Design review of a minibinder against Micromonospora YbaB

The target was the DNA-binding protein YbaB from Micromonospora, possibly just one domain of it. Its site was a broad, mostly helical surface of aromatic and aliphatic side chains, interspersed with charged residues and loops.

Target sequence: MDHDAMRAYTDQLTVRFEKLRVEAAQVQGRVTAIRATATSPDGYVTVVVDHQGQVQRLDIDPRVYRRPDSKQLAETILETIRRAVADAGRQVTEAAGDDRLTALPANPFDLDLDAVFDEFDRRVETLPTEGSR

The starting binder had 79 residues arranged in three helices: SFELFEELMLYGYRVVFLLHKEGLISDEEAEEALELFKELLEEAFEKGKSIKDALRAYAKAMRKALKELMKHAKEVKKQ

Here is the predicted structure of the unmutated complex.
């Protein structure tokens, strides 16, 4: 292959790959920046979770100690966490919206990499050898 | 053939995204994997004598890299 033709090809491919990399990084950045907040109906408990559902912040309003009820408070905290986690899941789905970047099984251990790459190999072998685009 | 390169890289990004979303790799591991996929592309073109040879090399390298990433993810899940 002509040296200048190979360089032109790789330059074009590099531009496309940088565009794809930027798009994928933007989706990942939006997902990792997700913070989902839920507040109990009485307003006394607020929870923030990240995209994985890990609790980042738990705020309990001091007024809860005017009529202390540790069992009710624990139940309220657990329910508020559950709502925050559900909201985080919705936000992840919305942030990932382009199915080009997210069209895989929900369980990563259901992936069959050998089957996928065997198909890629078959497609590669059907390409013309010289003058290929 | 641009399409096939793009599909290979996109598939790699999808796997990284899925593992990261599930908490099986860290932010840092996800970034390292994406950088590795770019390095593998550059390496495939340095060694390939044709576009098709580069594509064969990239597909082989990506298969290996993703299998290693999945092996790591399985060990994290067991913990």
């Amino acid at each position: 292959m002509d040296h200048d033709a190979m360089r032109a090809y790789t330059d074009q491919l590099t531009v496309r790959f940088e565009k794809l990399r930027v798009e994928a990084a933007q989706v990942q950045g939006r997902v990792t920046a997700i913070r989902a907040t839920a507040t109990s109906p009485d307003g006394y408990v607020t929870v923030v979770v990240d995209h994985q559902g890990q609790v980042q912040r738990l705020d309990i309003d001091p007024r809860v100690y005017r009529r202390p009820d540790s069992k009710q408070l624990a139940e309220t905290i657990l329910e508020t966490i559950r709502r925050a986690v559900a909201d985080a899941g919705r936000q992840v789905t919305e942030a990932a919206g382009d199915d080009r970047l997210t069209a895989l099984p929900a369980n990563p251990f259901d992936l069959d990499l050998d089957a996928v790459f065997d198909e890629f190999d078959r497609r590669v072998e059907t390409l013309p050898t010289e003058g290929s685009r | 053939s641009f399409e096939l390169f793009e599909e290979l890289m996109l598939y790699g990004y999808r796997v990284v995204f899925l593992l990261h979303k599930e908490g099986l790799i860290s932010d840092e591991e996800a970034e390292e994997a994406l950088e590795l996929f770019k390095e593998l592309l550059e390496e495939a073109f340095e060694k390939g004598k044709s576009i098709k040879d580069a594509l064969r090399a990239y597909a082989k390298a990506m298969r290996k890299a993703l299998k290693e990433l999945m092996k790591h993810a399985k060990e994290v899940k067991k913990q």

All structures and binding effects here were computed, not measured, and may be mistaken. Each mutant was built on the working design, the best so far, and compared with it. Mutations always refer to the binder and came in groups, so no outcome could be pinned on a single one.

With p.Leu8Tyr + p.Phe17Val + p.Met70Ala + p.Ala73Val, the modelled interface deteriorated sharply. In the binder's first helix, Phe17 had rested against target Val27, Val31, Ala96 and Thr102, whereas valine found no stable partner. Tyr8 kept target Phe120 but lost Phe117. In the third helix, Ala70 only grazed target Phe109, though Val73 still met it. The binder also shifted, plausibly because so much nonpolar contact had gone.

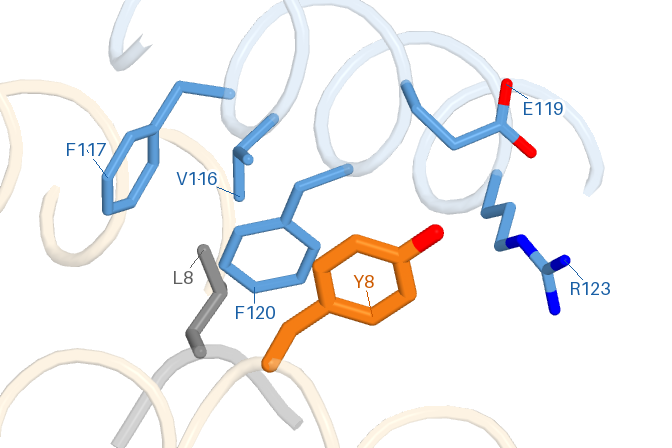
The p.Leu8Tyr site near target Phe117 and Phe120, with the old side chain gray, the new one orange and target residues blue. These views use one predicted model apiece and draw its polar contacts as dashes; some don't hold up in repeat predictions, and the text doesn't count them.

The mutant p.Ser1Tyr + p.Leu8Val + p.Phe17Trp + p.Leu18Phe also made the modelled interface much worse. Tyr1 traded serine's hydrogen bonds with target Tyr9 and Arg133 for contacts with Leu127 and Pro128. Val8 and Trp17 kept their predecessors' partners. Phe18 additionally reached target Asn107 and Phe109, but binder Leu19 and Glu22 left Pro108, suggesting that the added bulk displaced neighbors along this loop.

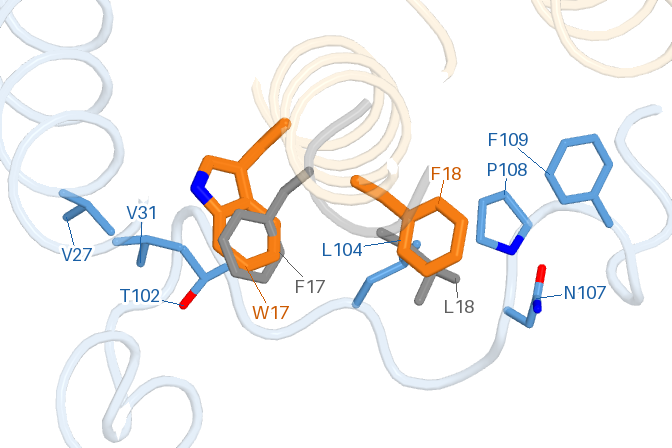
The p.Phe17Trp and p.Leu18Phe sites with target Val27, Val31, Leu104, Pro108 and Phe109.

The modelled interface deteriorated with p.Leu18Lys + p.Leu24Ala + p.Lys67Asn + p.Lys77Arg. Lys18 held on to target Pro108 but lost Leu104, and Ala24 hardly reached Phe109, which Arg77 still contacted. Asn67 gave up the salt bridge to target Asp114. Thinner cover of the hydrophobic loop and the missing charge pair were both plausible costs.

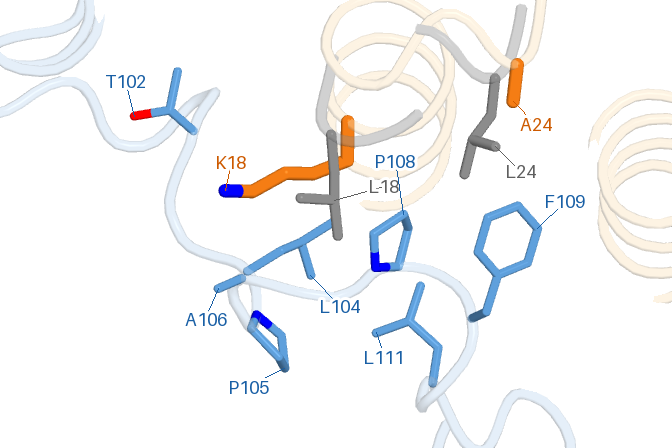
The p.Leu18Lys and p.Leu24Ala sites with target Leu104, Pro108 and Phe109.

Combining p.Phe2Trp + p.Tyr13Leu + p.Val15Ser + p.Arg63Phe likewise left a poorer modelled interface. Trp2 found no new partners, Leu13 exchanged target Ala24 for Phe17, and Ser15 drew back from Leu111. Binder Arg63 had formed salt bridges with target Asp114, Asp118 and Asp121. Phenylalanine instead settled among Leu113, Val116, Phe117 and Phe120, while binder Leu8 and Tyr11 lost that Phe117. The ring may have competed for surface already covered.

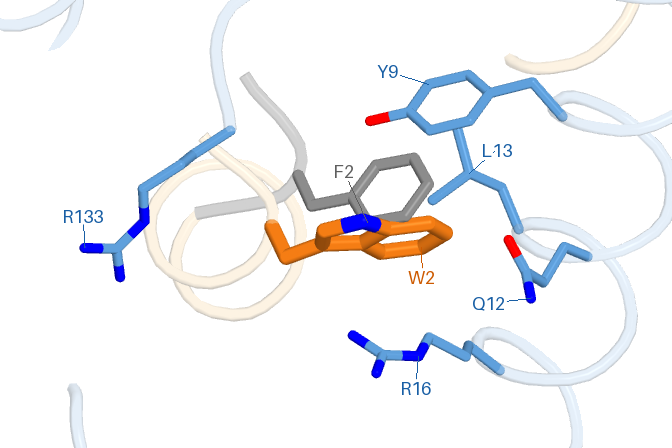
The p.Phe2Trp site with target Tyr9, Gln12, Leu13 and Arg16.

For p.Tyr13Phe + p.Arg14Pro + p.Glu31Arg + p.Leu55Val, the modelled interface deteriorated severely. Pro14 retained target Leu104 but lost Leu101 and arginine's hydrogen bond to the Arg100 backbone. Proline lacks a backbone amide hydrogen and may have distorted the first helix. Elsewhere, Phe13 added target Phe17, Val55 stayed on Val124, and Arg31 had no lasting contact.

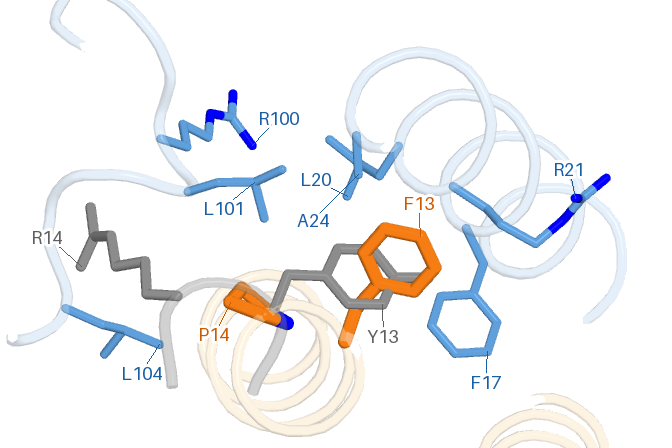
The p.Tyr13Phe and p.Arg14Pro sites with target Leu20, Arg21, Arg100, Leu101 and Leu104.

A large deterioration of the modelled interface followed p.Phe2Leu + p.Tyr11Trp + p.Arg56Asn + p.Arg63Pro. Asn56 and Pro63 removed the salt bridges to target Glu125, Asp114, Asp118 and Asp121, and proline risked bending the third helix. Trp11 gained target Leu111 but lost Leu104 and Leu113, while Leu2 let go of Gln12. The acidic stretch had lost much of its complementary charge, a likely contributor.

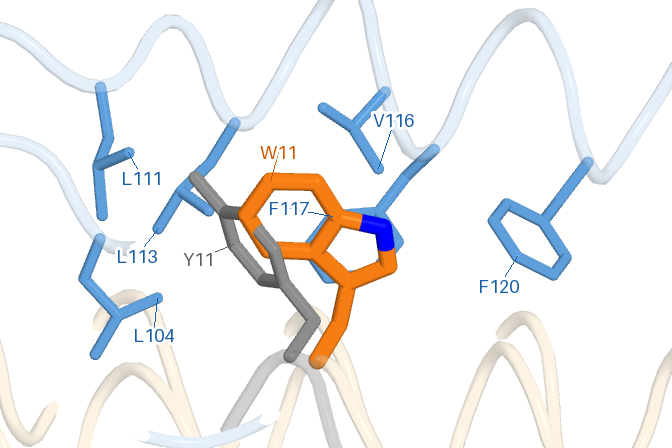
The p.Tyr11Trp site with target Leu111, Val116, Phe117 and Phe120.

With p.Arg14Thr + p.Phe45Met + p.Met62Leu, the modelled interface was essentially unchanged, and the starting sequence remained the working design. Met45, in the second helix, covered target Met6, Tyr9, Thr10 and Leu13 as phenylalanine had, and Leu62 stayed on Phe117. Thr14 lost target Arg100 but kept Leu101 and Leu104. Nonpolar replacements with similar reach appeared tolerable, and arginine at 14 seemed dispensable.

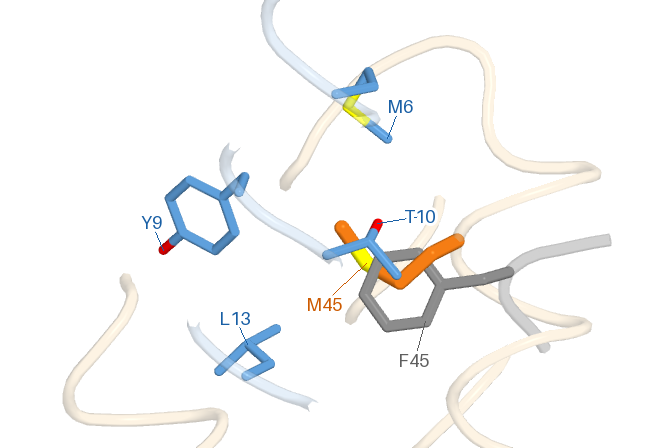
The p.Phe45Met site with target Met6, Tyr9, Thr10 and Leu13.

With p.Leu4Ile + p.Met9Phe + p.Tyr11Asn + p.Lys74Arg, the modelled interface improved, and all four mutations entered the working design. Phe9 kept target Phe17 and Leu20 and added Arg21. Ile4 exchanged target Val124 for Phe120, and Arg74 stayed on Phe109. Asn11 touched only target Phe120, giving up tyrosine's contacts with Leu104, Leu113, Val116 and Phe117. Meanwhile, binder Tyr13 moved toward target Val27 and Leu101, and both it and binder His20 hydrogen-bonded to Gln28. A larger residue at 9 and a smaller one at 11 may have let the helix seat better.

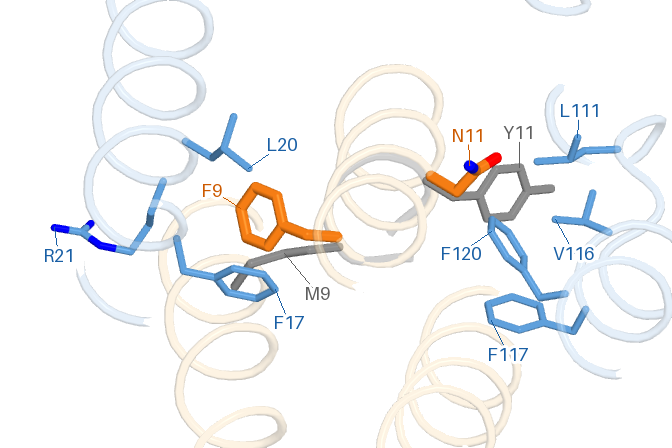
The p.Tyr11Asn and p.Met9Phe sites with target Phe17, Leu20, Arg21 and Phe120.

Against this new working design, p.Glu3Lys + p.Phe5Ile + p.Met62Leu made the modelled interface far worse. Ile5 kept target Tyr9 and Leu13 but fell short of Phe17, and binder Glu35 lost its salt bridge to target Arg21. Position 3 had no persistent contact either way. Leu62 still met target Phe117 and had been tolerated earlier. The missing ring at 5 was a candidate cause, though the contacts hardly explained so large a decline.

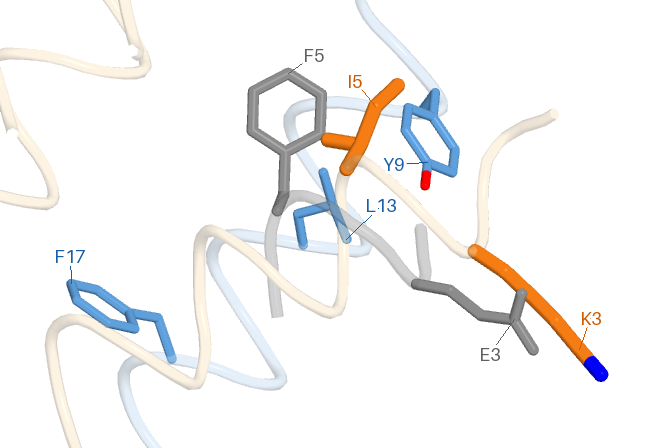
The p.Phe5Ile and p.Glu3Lys sites with target Tyr9, Leu13 and Phe17.

The modelled interface deteriorated greatly with p.Phe2Leu + p.Tyr13Leu + p.Leu19Pro + p.Arg56His. Leu2 retained only target Tyr9, from which binder Phe5 withdrew. Leu13 met target Phe17 but abandoned tyrosine's patch, including the hydrogen bond to Gln28. Pro19 scarcely met target Pro108 and may have disturbed its own helix. His56 replaced the salt bridge to target Glu125 with hydrogen bonds to it and Asp121, apparently too little compensation.

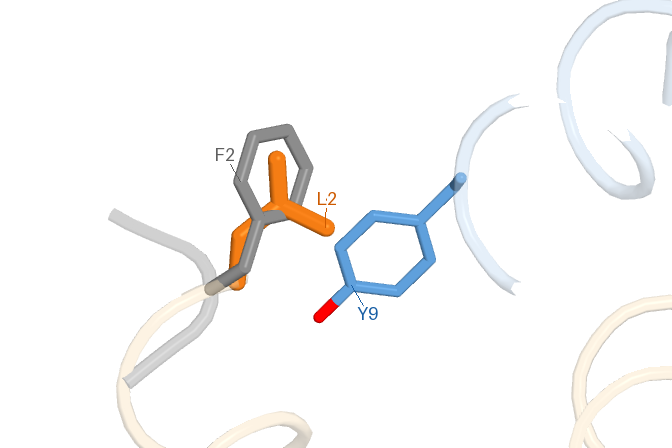
The p.Phe2Leu site with target Tyr9, the old binder laid onto the new pose.

After p.Phe37Met + p.Phe45Leu + p.Ile51Phe, the modelled interface was worse. Leu45 kept target Thr10 and Leu13 but lost Met6 and Tyr9, both of which the longer methionine had reached earlier. Phe51 lost target Met1, and Met37 gave up a marginal contact with Phe17. Reduced coverage of the target's amino-terminal helix was a reasonable explanation.

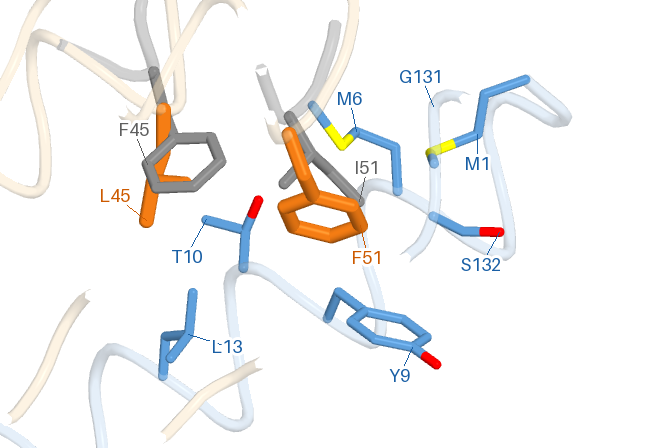
The p.Ile51Phe and p.Phe45Leu sites with target Met1, Met6, Tyr9, Thr10 and Leu13.

With p.Phe9Val + p.Phe17Tyr + p.His20Ala + p.Arg63Ala, the modelled interface deteriorated drastically, and the binder could not be placed reliably. The mutations removed the ring lying against target Phe17, Leu20 and Arg21, the side chain hydrogen-bonding to Gln28 and His51, and the charge facing the aspartates. They also added a hydroxyl at a nonpolar patch. Any of these might have mattered, but there were no trustworthy new contacts to distinguish them.

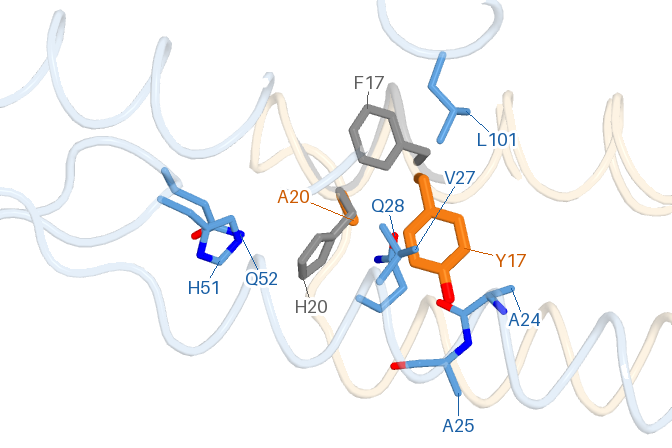
The p.Phe17Tyr and p.His20Ala sites with target Val27, Gln28, His51 and Leu101, the mutant laid onto the earlier design's pose.

The mutant p.Ser1Tyr + p.Leu19Asn + p.Ile25Leu produced a much poorer modelled interface. Tyr1 again turned to target Leu127, Asn19 remained against Pro108, and Leu25 lost a faint contact with Gln52. Nearby, binder His20 lost its hydrogen bond to target Gln28, and binder Lys21 left Val92. Asparagine, a polar residue and poor helix former, may have unsettled this end of the helix, but the direct contacts explained little.

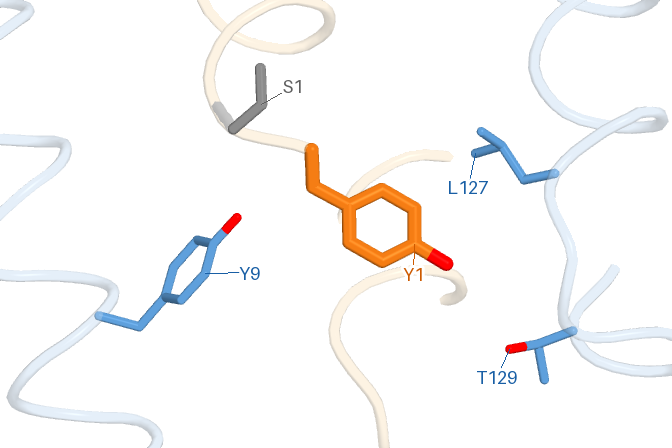
The p.Ser1Tyr site with target Tyr9, Leu127 and Thr129, the old binder laid onto the new pose.

With p.Leu8Ile + p.Phe17Leu + p.Glu35Asp + p.Phe45Val, the modelled interface deteriorated. Ile8 preserved its contacts with target Phe117 and Phe120, and Asp35 kept the salt bridge to Arg21. However, Leu17 lost target Ala96, and Val45 reached only Thr10. Both smaller side chains probably left hydrophobic surface underfilled.

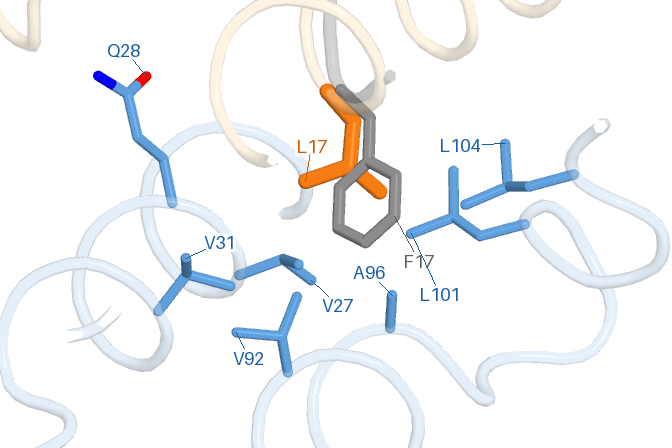
The p.Phe17Leu site with target Val27, Ala96 and Leu101.

Introducing p.Arg14Met + p.Phe17Trp + p.Lys77Ile also worsened the modelled interface. Met14 kept target Arg100, Leu101 and Leu104 while removing a positive charge that now sat close to Arg100, and Ile77 stayed on Phe109. Trp17, however, left target Val27, Ala96 and Leu101 for Leu104, and binder Glu35 lost its salt bridge. Tryptophan had kept its partners in the starting background, so any misfit seemed to depend on context.

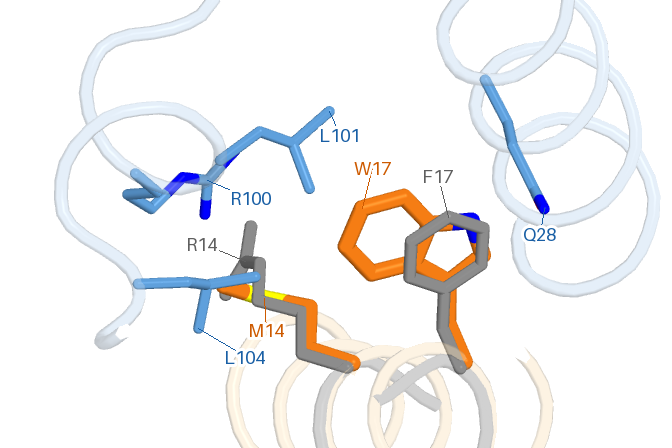
The p.Phe17Trp and p.Arg14Met sites with target Arg100, Leu101 and Leu104, the old binder laid onto the new pose.

For p.Glu22Pro + p.Asp27Tyr + p.Arg63Lys + p.Met70Gln, the modelled interface deteriorated. Pro22 left target Pro108, and Tyr27 lost aspartate's hydrogen bond to Thr32. Lys63 kept target Phe117 and the salt bridge to Asp114, but not those to Asp118 and Asp121. Gln70 gained target Leu113 and a hydrogen bond to the Pro108 backbone. Disruption around the turn between the binder's first two helices may have outweighed that gain.

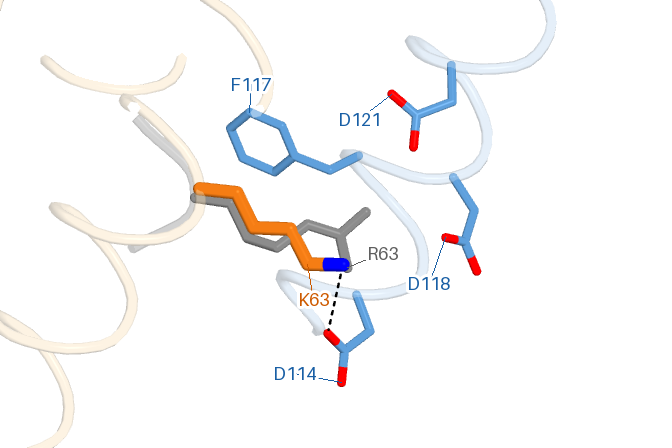
The p.Arg63Lys site with target Asp114, Phe117, Asp118 and Asp121.

The modelled interface improved with p.Arg14Asn + p.Glu22His + p.Arg63Lys, and these mutations were carried forward. Asn14 lost target Leu101 but replaced the like-charge encounter with Arg100 by a hydrogen bond. His22 kept target Pro108 and added a hydrogen bond to the Ala106 backbone. Lys63 made the same contacts as in the preceding mutant, suggesting that the different outcomes arose from its companions and that pairing with target Asp114 could suffice.

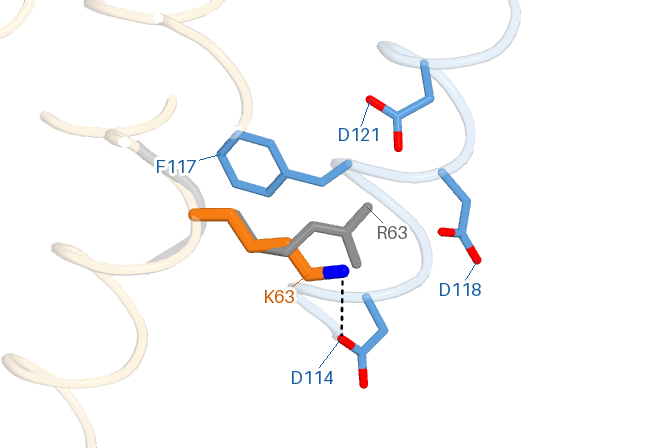
The p.Arg63Lys site beside target Asp114, Phe117, Asp118 and Asp121.

That mutant was the best overall, with a confidently predicted interface that improved on the start. It carried p.Leu4Ile + p.Met9Phe + p.Tyr11Asn + p.Arg14Asn + p.Glu22His + p.Arg63Lys + p.Lys74Arg.

Final sequence: SFEIFEELFLNGYNVVFLLHKHGLISDEEAEEALELFKELLEEAFEKGKSIKDALRAYAKAMKKALKELMKHAREVKKQ

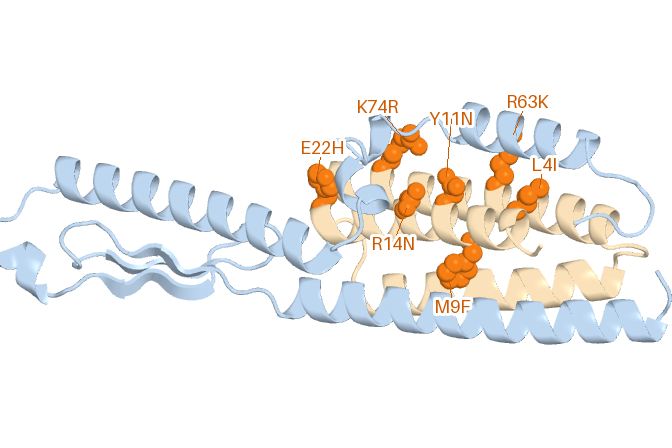
The whole final complex, with the target pale blue, the binder pale orange and side chains that differ from the start as orange spheres.

Taken together, the predictions favored broad hydrophobic coverage led by the binder's first helix. Aromatic rings at binder positions 2, 5 and 9, with phenylalanine or methionine at 45, suited the target helix bearing Tyr9, Leu13 and Phe17. Phenylalanine at 17 suited target Val27, Ala96 and Leu101, and every mutant replacing it fared worse. Leucine at 8 covered target Phe117 and Phe120, while leucines at 18, 19 and 24 and methionine at 70 covered the loop around Pro108 and Phe109.

Among polar contacts, the predictions favored binder Tyr13 and His20 facing target Gln28, Asp27 facing Thr32, and a hydrogen-bonding residue at 22. Small, neutral asparagines at 11 and 14 accompanied the gains, as did keeping positive charges at 56, 63 and 67 opposite target Glu125 and Asp114. With the caution that no mutation was tested alone, the predictions argued against prolines in the helices, short side chains at 17 or 45, tyrosine at 1, and removing the charge at 63.